Engineer: An arginine on a loop of the target, a DUF1987 domain-containing protein, marks the site this nanobody faces.

The target is: MDVLKIEPTRHKAGVLLDPDNHYIEFTGFSLPEDAMAFFLPIINWLYEYSNHCKEYIAQGVHLKVNFKLSYYNSASYRAFLEMFHIFAKMQREGLKVTINWYYEAMDSSMQEGGKDLSDIAKIDINLIEIPEKHP

The starting binder is: QVQLVESGGGLVRPGGSLRLSCAASGSIDSINMMGWYRQAPGKQRELVARIIIDDITEYADSVKGRFTISRDNAKNAVYLQMNSLKPEDTAVYYCNAKTMAGSRYQYWGQGTQVTVSS

The two are predicted to dock like this:
Amino acid sequence: MDVLKIEPTRHKAGVLLDPDNHYIEFTGFSLPEDAMAFFLPIINWLYEYSNHCKEYIAQGVHLKVNFKLSYYNSASYRAFLEMFHIFAKMQREGLKVTINWYYEAMDSSMQEGGKDLSDIAKIDINLIEIPEKHP
Amino acid sequence: QVQLVESGGGLVRPGGSLRLSCAASGSIDSINMMGWYRQAPGKQRELVARIIIDDITEYADSVKGRFTISRDNAKNAVYLQMNSLKPEDTAVYYCNAKTMAGSRYQYWGQGTQVTVSS
């Protein structure tokens, strides 16, 4: 499988999908103009990754997923939910999966979004508070 | 680097109005979100209002209907119109800006005092 990397823009999240290091990361702001065009390659990559789940389990792979978003719209939320269902399926099959969902202390909406995804997809996540930086 | 300068704070009676301004300068092309936060003595800082690219706005429940955030892209400035002010709105108000990389690359102003008192 190939690495999929998308540099962040003002409207598109930064994305790293690394099959060899078993690492997934989303950053920045997600409000793509065409959500289908943006997310379909990402979701297709995850389906292909999940097809190797038995091999990864046998190798003792630990999949790590980091969501480090400052904002996302409803279309992005629906795509994240589909990804969470894929993660949950792999975990039920026996893969070790850790999902970290970062939120700023003052961003209750981001915190609630992660909690809702975890509850709906029935996969535990780590809600990680980003400490308040100066002033 | 981005620098933020707040202005427009002051003393006002309950029911009065103030307009806060936040001017951004420096490497501003990457700013995706600007917002106002406030901190009263002995309390934690809280979000008041924020404006994301494409003029998407969000407000704390305590200020909805009374406060309006707006942006002037030509001046790289963000404004907070505060109407129907209450003593509970007394705080230091801080401007914040985040780049498209999110919270890791954020900037704070030094704050402006708002006092609502008889």

Analyst: That is target Arg10, numbering sequentially along each chain. Every structure and effect here is predicted, and none is measured.

Engineer: What would you expect Ser103→Phe in the binder to do to binding?

Analyst: Probably strengthen it, so this mutant becomes the current lead. In CDR3, serine touches target Glu104 and makes a backbone hydrogen bond to Ser70. Phenylalanine keeps both and reaches target Lys68, Leu69 and Ile130, plausibly burying more nonpolar surface.

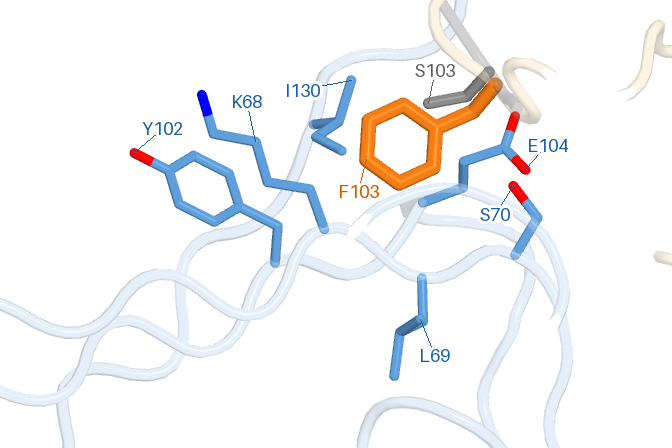
Ser103→Phe, old side chain gray and new orange, with target Lys68, Leu69, Ser70, Glu104 and Ile130 in blue. Here and below, any dashes link polar atoms that lie close in one sampled model; a bond that most other predictions lack is treated as absent in the text.

Engineer: Is the mutant with Met33→Arg and Gln106→Trp predicted to bind more strongly?

Analyst: No, it appears weaker. In CDR1, Arg33 keeps target Phe29 and adds a salt bridge to Glu104. In CDR3, Trp106 trades a hydrogen bond to target Glu104 for packing there and on Glu132. Binder Phe103 loses its backbone hydrogen bond, and either change could be responsible.

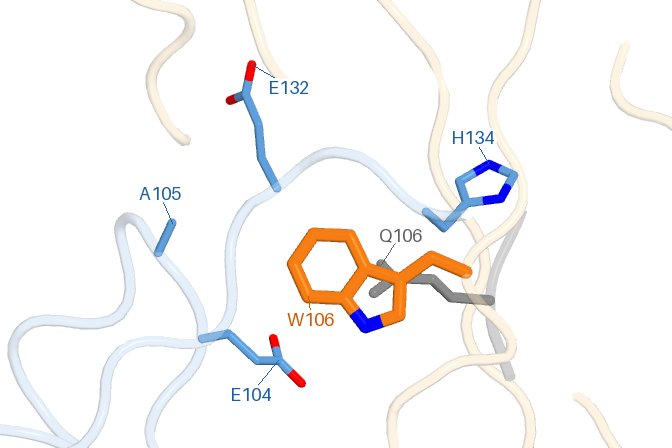
Gln106→Trp with target Glu104, Ala105, Glu132 and His134.

Engineer: If Ile31→Gly and Met100→Phe were the only differences from the current lead, would binding remain the same?

Analyst: No, it is predicted to fall sharply. CDR1 position 31 only grazes target Arg10 either way. In CDR3, methionine lies against target Thr9 and Arg10, whereas phenylalanine meets Pro8 and Thr9, and the binder shifts. Losing Arg10 may matter, as may glycine's flexibility.

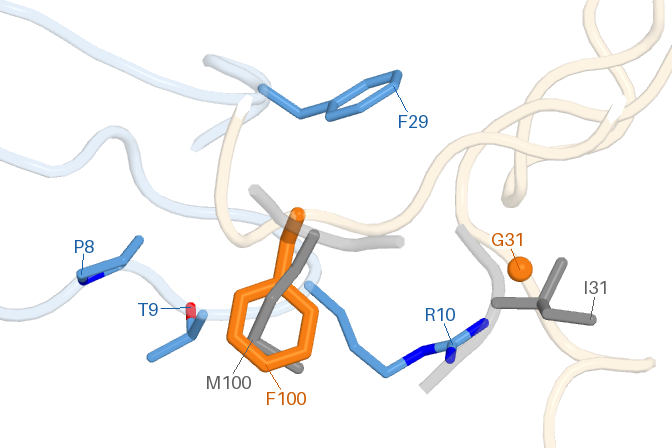
Met100→Phe and Ile31→Gly with target Pro8, Thr9, Arg10 and Phe29.

Engineer: Does the mutant with Ile52→Val and Thr99→Ile bind more tightly than the current lead?

Analyst: No, modelled binding is much weaker. CDR2 position 52 still meets target Phe29 and Tyr71, and CDR3 position 99 still skims Phe29. Binder Phe103 loses target Leu69, but the contacts hardly explain so large a drop.

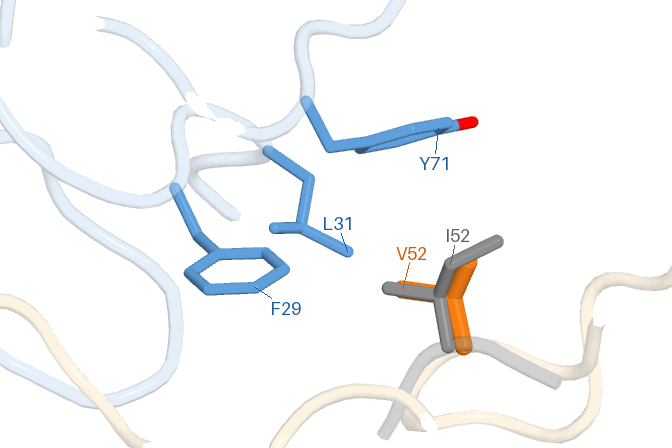
Ile52→Val with target Phe29, Leu31 and Tyr71.

Engineer: If the binder carried Gly102→Val and Gln106→Leu, would binding get stronger?

Analyst: No, it is expected to weaken. CDR3's Gly102 brushes target Gly28, Phe29 and Ser70, while valine finds no lasting contact. Leu106 touches target Glu104 but cannot supply glutamine's hydrogen bond. Either loss could contribute.

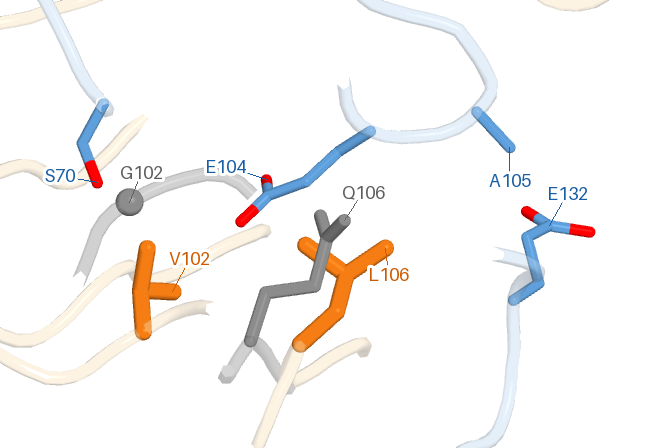
Gln106→Leu and Gly102→Val with target Ser70, Glu104 and Glu132, the old binder overlaid on the new pose.

Engineer: What would you expect from Met100→Asp?

Analyst: Probably much weaker binding. Aspartate gives up methionine's packing against target Thr9 and Arg10, scarcely reaching Arg10 or Phe29. An opposite charge near the arginine seems a poor substitute for a side chain long enough to lie against it.

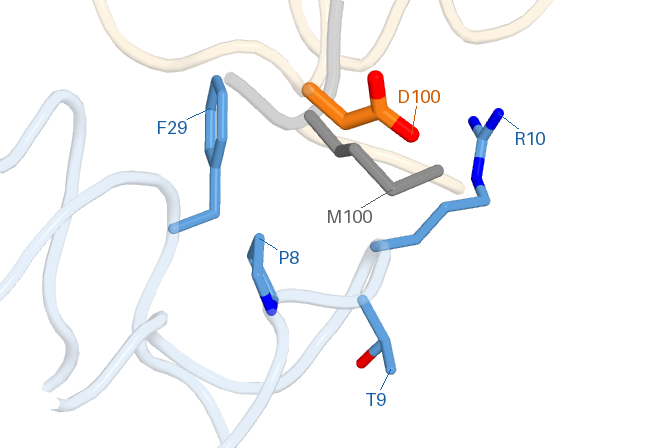
Met100→Asp with target Pro8, Thr9, Arg10 and Phe29.

Engineer: Are Arg50→Leu, Lys98→Glu and Arg104→Gln together predicted to strengthen binding?

Analyst: No, it appears far weaker, and the binder cannot be placed reliably. In the current lead, CDR2's Arg50 pairs with target Asp107, CDR3's Lys98 pairs with target Glu104, and CDR3's Arg104 sits near target Lys68. Removing both salt bridges and setting acid against acid is a plausible cause.

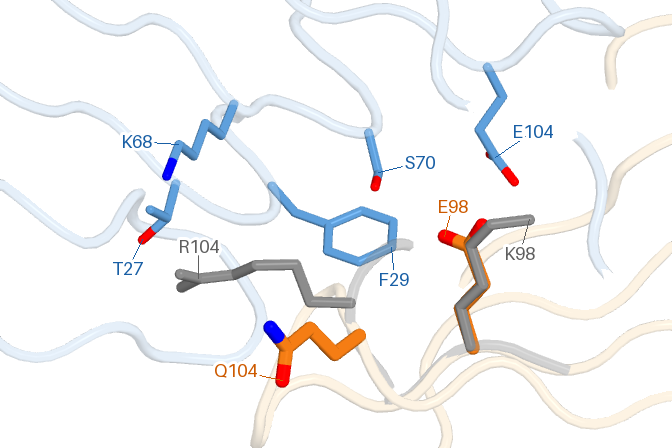
Arg104→Gln and Lys98→Glu with target Thr27, Lys68 and Glu104, the mutant overlaid on the earlier pose.

Engineer: With Met100→His as the only difference, would binding stay the same?

Analyst: No, it is predicted to decrease. Like phenylalanine, histidine rests against target Pro8 and Thr9 and lets go of Arg10, again suggesting that methionine's contact with the arginine matters.

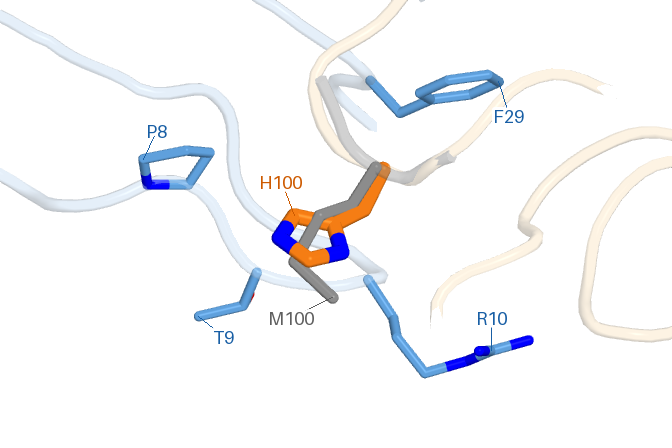
Met100→His with target Pro8, Thr9, Arg10 and Phe29.

Engineer: Does the mutant with Asp29→Ser, Ile56→Arg and Arg104→Leu bind more tightly?

Analyst: No, computed binding is essentially unchanged, so the current lead stays. CDR1's Ser29 newly grazes target Arg10, and CDR2's Arg56 hydrogen-bonds to target Tyr71, which isoleucine only brushes. Leu104 meets target Thr27 and removes a positive charge beside Lys68. Binder Ile52 loses target Phe29, however, so gains and losses may cancel.

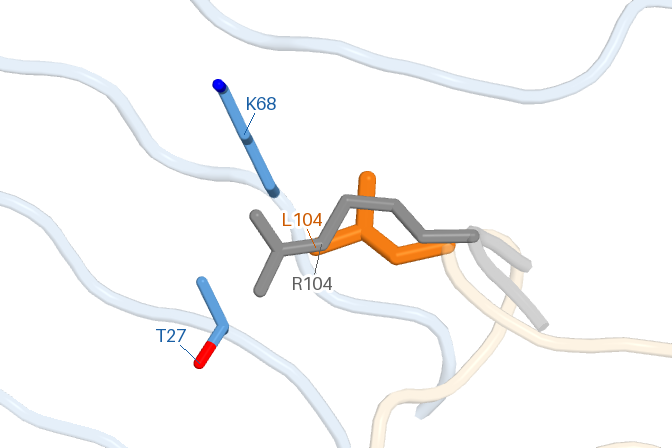
Arg104→Leu with target Thr27 and Lys68.

Engineer: If the binder carried Ile56→Pro and Arg104→Phe, would binding strengthen?

Analyst: No, it is expected to weaken greatly. Phe104 replaces the like-charge approach to target Lys68 with packing, while Pro56 loses faint contacts with target Leu31 and Tyr71. That explains little, though proline might strain the CDR2 backbone.

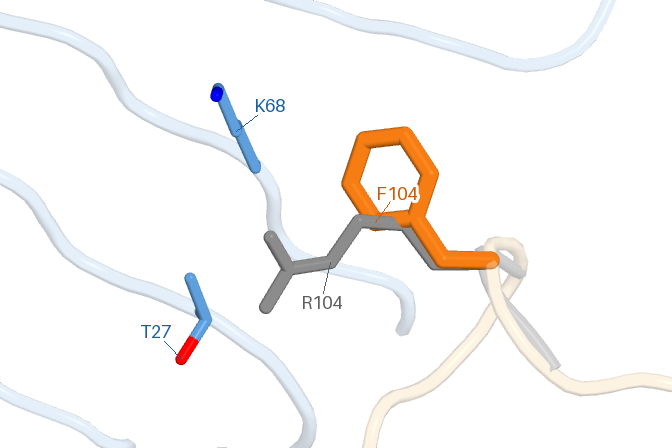
Arg104→Phe with target Thr27 and Lys68.

Engineer: What would you expect Asn32→Asp, Ile56→Leu and Gly102→Arg to do to binding?

Analyst: Probably weaken it severely, with no dependable binding arrangement. CDR1's Asn32 lies against target Arg10 and Phe29 and hydrogen-bonds to the Arg10 backbone, while the other two positions touch only lightly. Aspartate lacks asparagine's hydrogen-bond donor, a possible cause that this mutant cannot isolate.

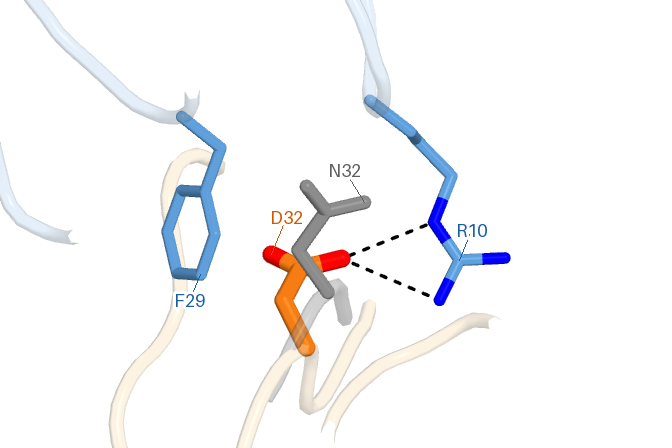
Asn32→Asp with target Arg10 and Phe29.

Engineer: Is the mutant with Phe103→Ser and Gln106→Asn predicted to bind more strongly?

Analyst: No, it appears weaker. Asn106 preserves the hydrogen bond to target Glu104, but serine holds none of phenylalanine's contacts, including target Lys68, Leu69 and Ile130. That fits the earlier gain from the ring alone.

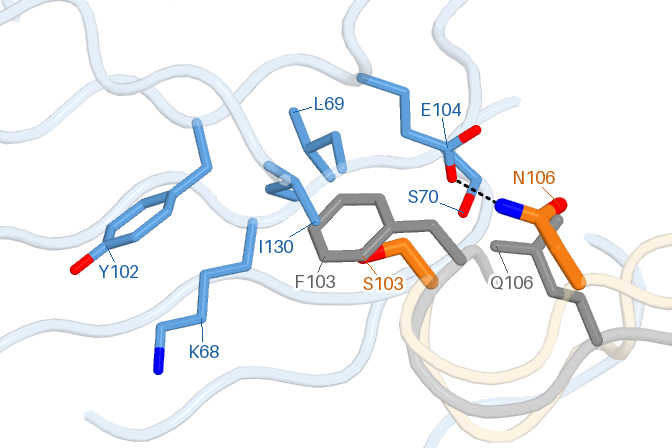
Phe103→Ser and Gln106→Asn with target Lys68, Leu69, Glu104 and Ile130.

Engineer: If Gly102→Arg were the only difference, would binding hold steady?

Analyst: No, the prediction is a decrease. Arginine loses glycine's light contacts, and neighbouring Phe103 loses target Leu69, Ser70 and Glu104. Since valine also finds no partner here, glycine may let the loop settle close to the target.

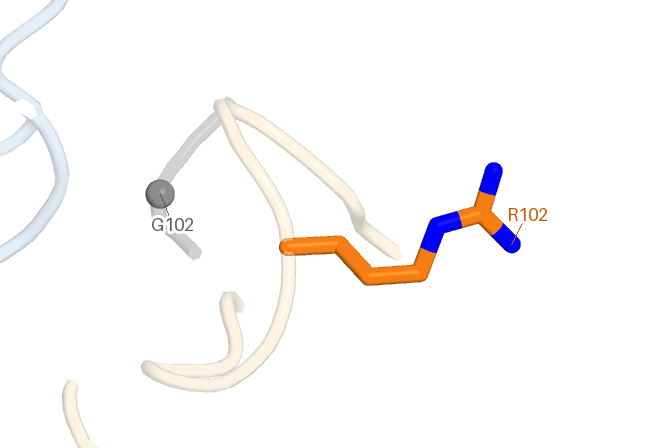
Gly102→Arg, the old binder overlaid on the new pose.

Engineer: Does the mutant with Ile31→Val and Arg104→Leu bind more tightly?

Analyst: Yes, modelled binding is tighter, and it becomes the current lead. Position 31 still just grazes target Arg10. Leu104 rests on target Thr27 and presumably relieves repulsion from Lys68. That is the likelier explanation, although neither change appears alone and the earlier mutant with Leu104 only breaks even.

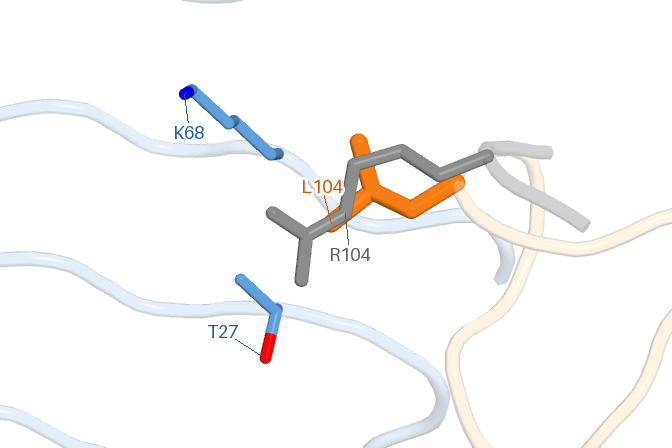
Arg104→Leu with target Thr27 and Lys68.

Engineer: If the binder carried Met34→Val, Met100→Tyr and Tyr105→Asp, would binding get stronger?

Analyst: Yes, it is predicted to strengthen, and all three changes are kept. Tyr100 covers target Pro8, Thr9 and Arg10, as methionine does by this stage, and adds Phe29. Positions 34 in CDR1 and 105 in CDR3 have no stable target contact before or after, but could act indirectly. Binder Phe103 trades target Leu69 for Tyr102, and binder Arg50 loses its salt bridge.

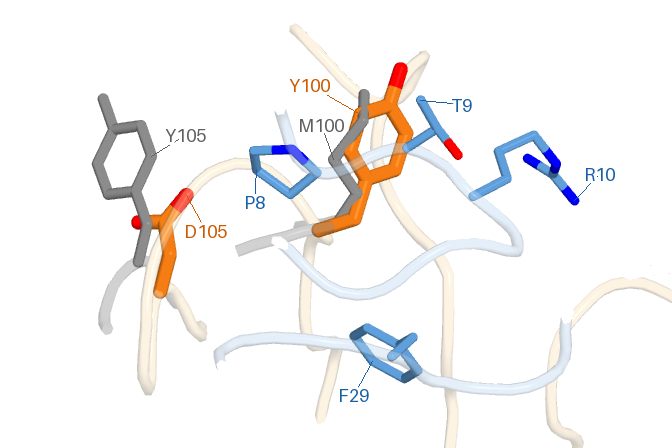
Met100→Tyr and Tyr105→Asp with target Pro8, Thr9, Arg10 and Phe29.

Engineer: Which design is best overall?

Analyst: That one, carrying Ile31→Val, Met34→Val, Met100→Tyr, Ser103→Phe, Arg104→Leu and Tyr105→Asp. It is predicted to bind far better than the start, with a confidently modelled interface.

Its sequence is: QVQLVESGGGLVRPGGSLRLSCAASGSIDSVNMVGWYRQAPGKQRELVARIIIDDITEYADSVKGRFTISRDNAKNAVYLQMNSLKPEDTAVYYCNAKTYAGFLDQYWGQGTQVTVSS

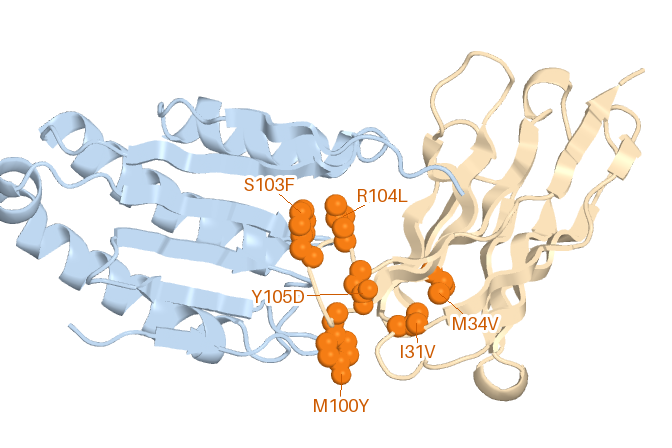
The final complex, target pale blue and binder pale orange, with side chains that differ from the start as orange spheres.

Engineer: What does this target want from a binder?

Analyst: The predictions favor packing through CDR3. The clearest case is an aromatic ring at binder position 103, beside target Lys68. Position 100 needs to lie against target Arg10, as methionine and tyrosine do. Leucine seems preferable to a positive charge at binder position 104, where it ends up against target Glu104 and Ile130.

They also favor keeping polar partners: binder Asn32 for the target Arg10 backbone, and binder Lys98 and Gln106 for target Glu104, though that evidence comes from combined changes. The framework's Tyr37 and Trp108 cover target Met106, and its Arg45 pairs with target Glu132, but these positions are untested.

The predictions argue against aspartate or histidine at binder position 100 and against bulk in place of Gly102. Phe100, Val52 and Pro56 in the binder deserve caution too, although each appears only alongside another change.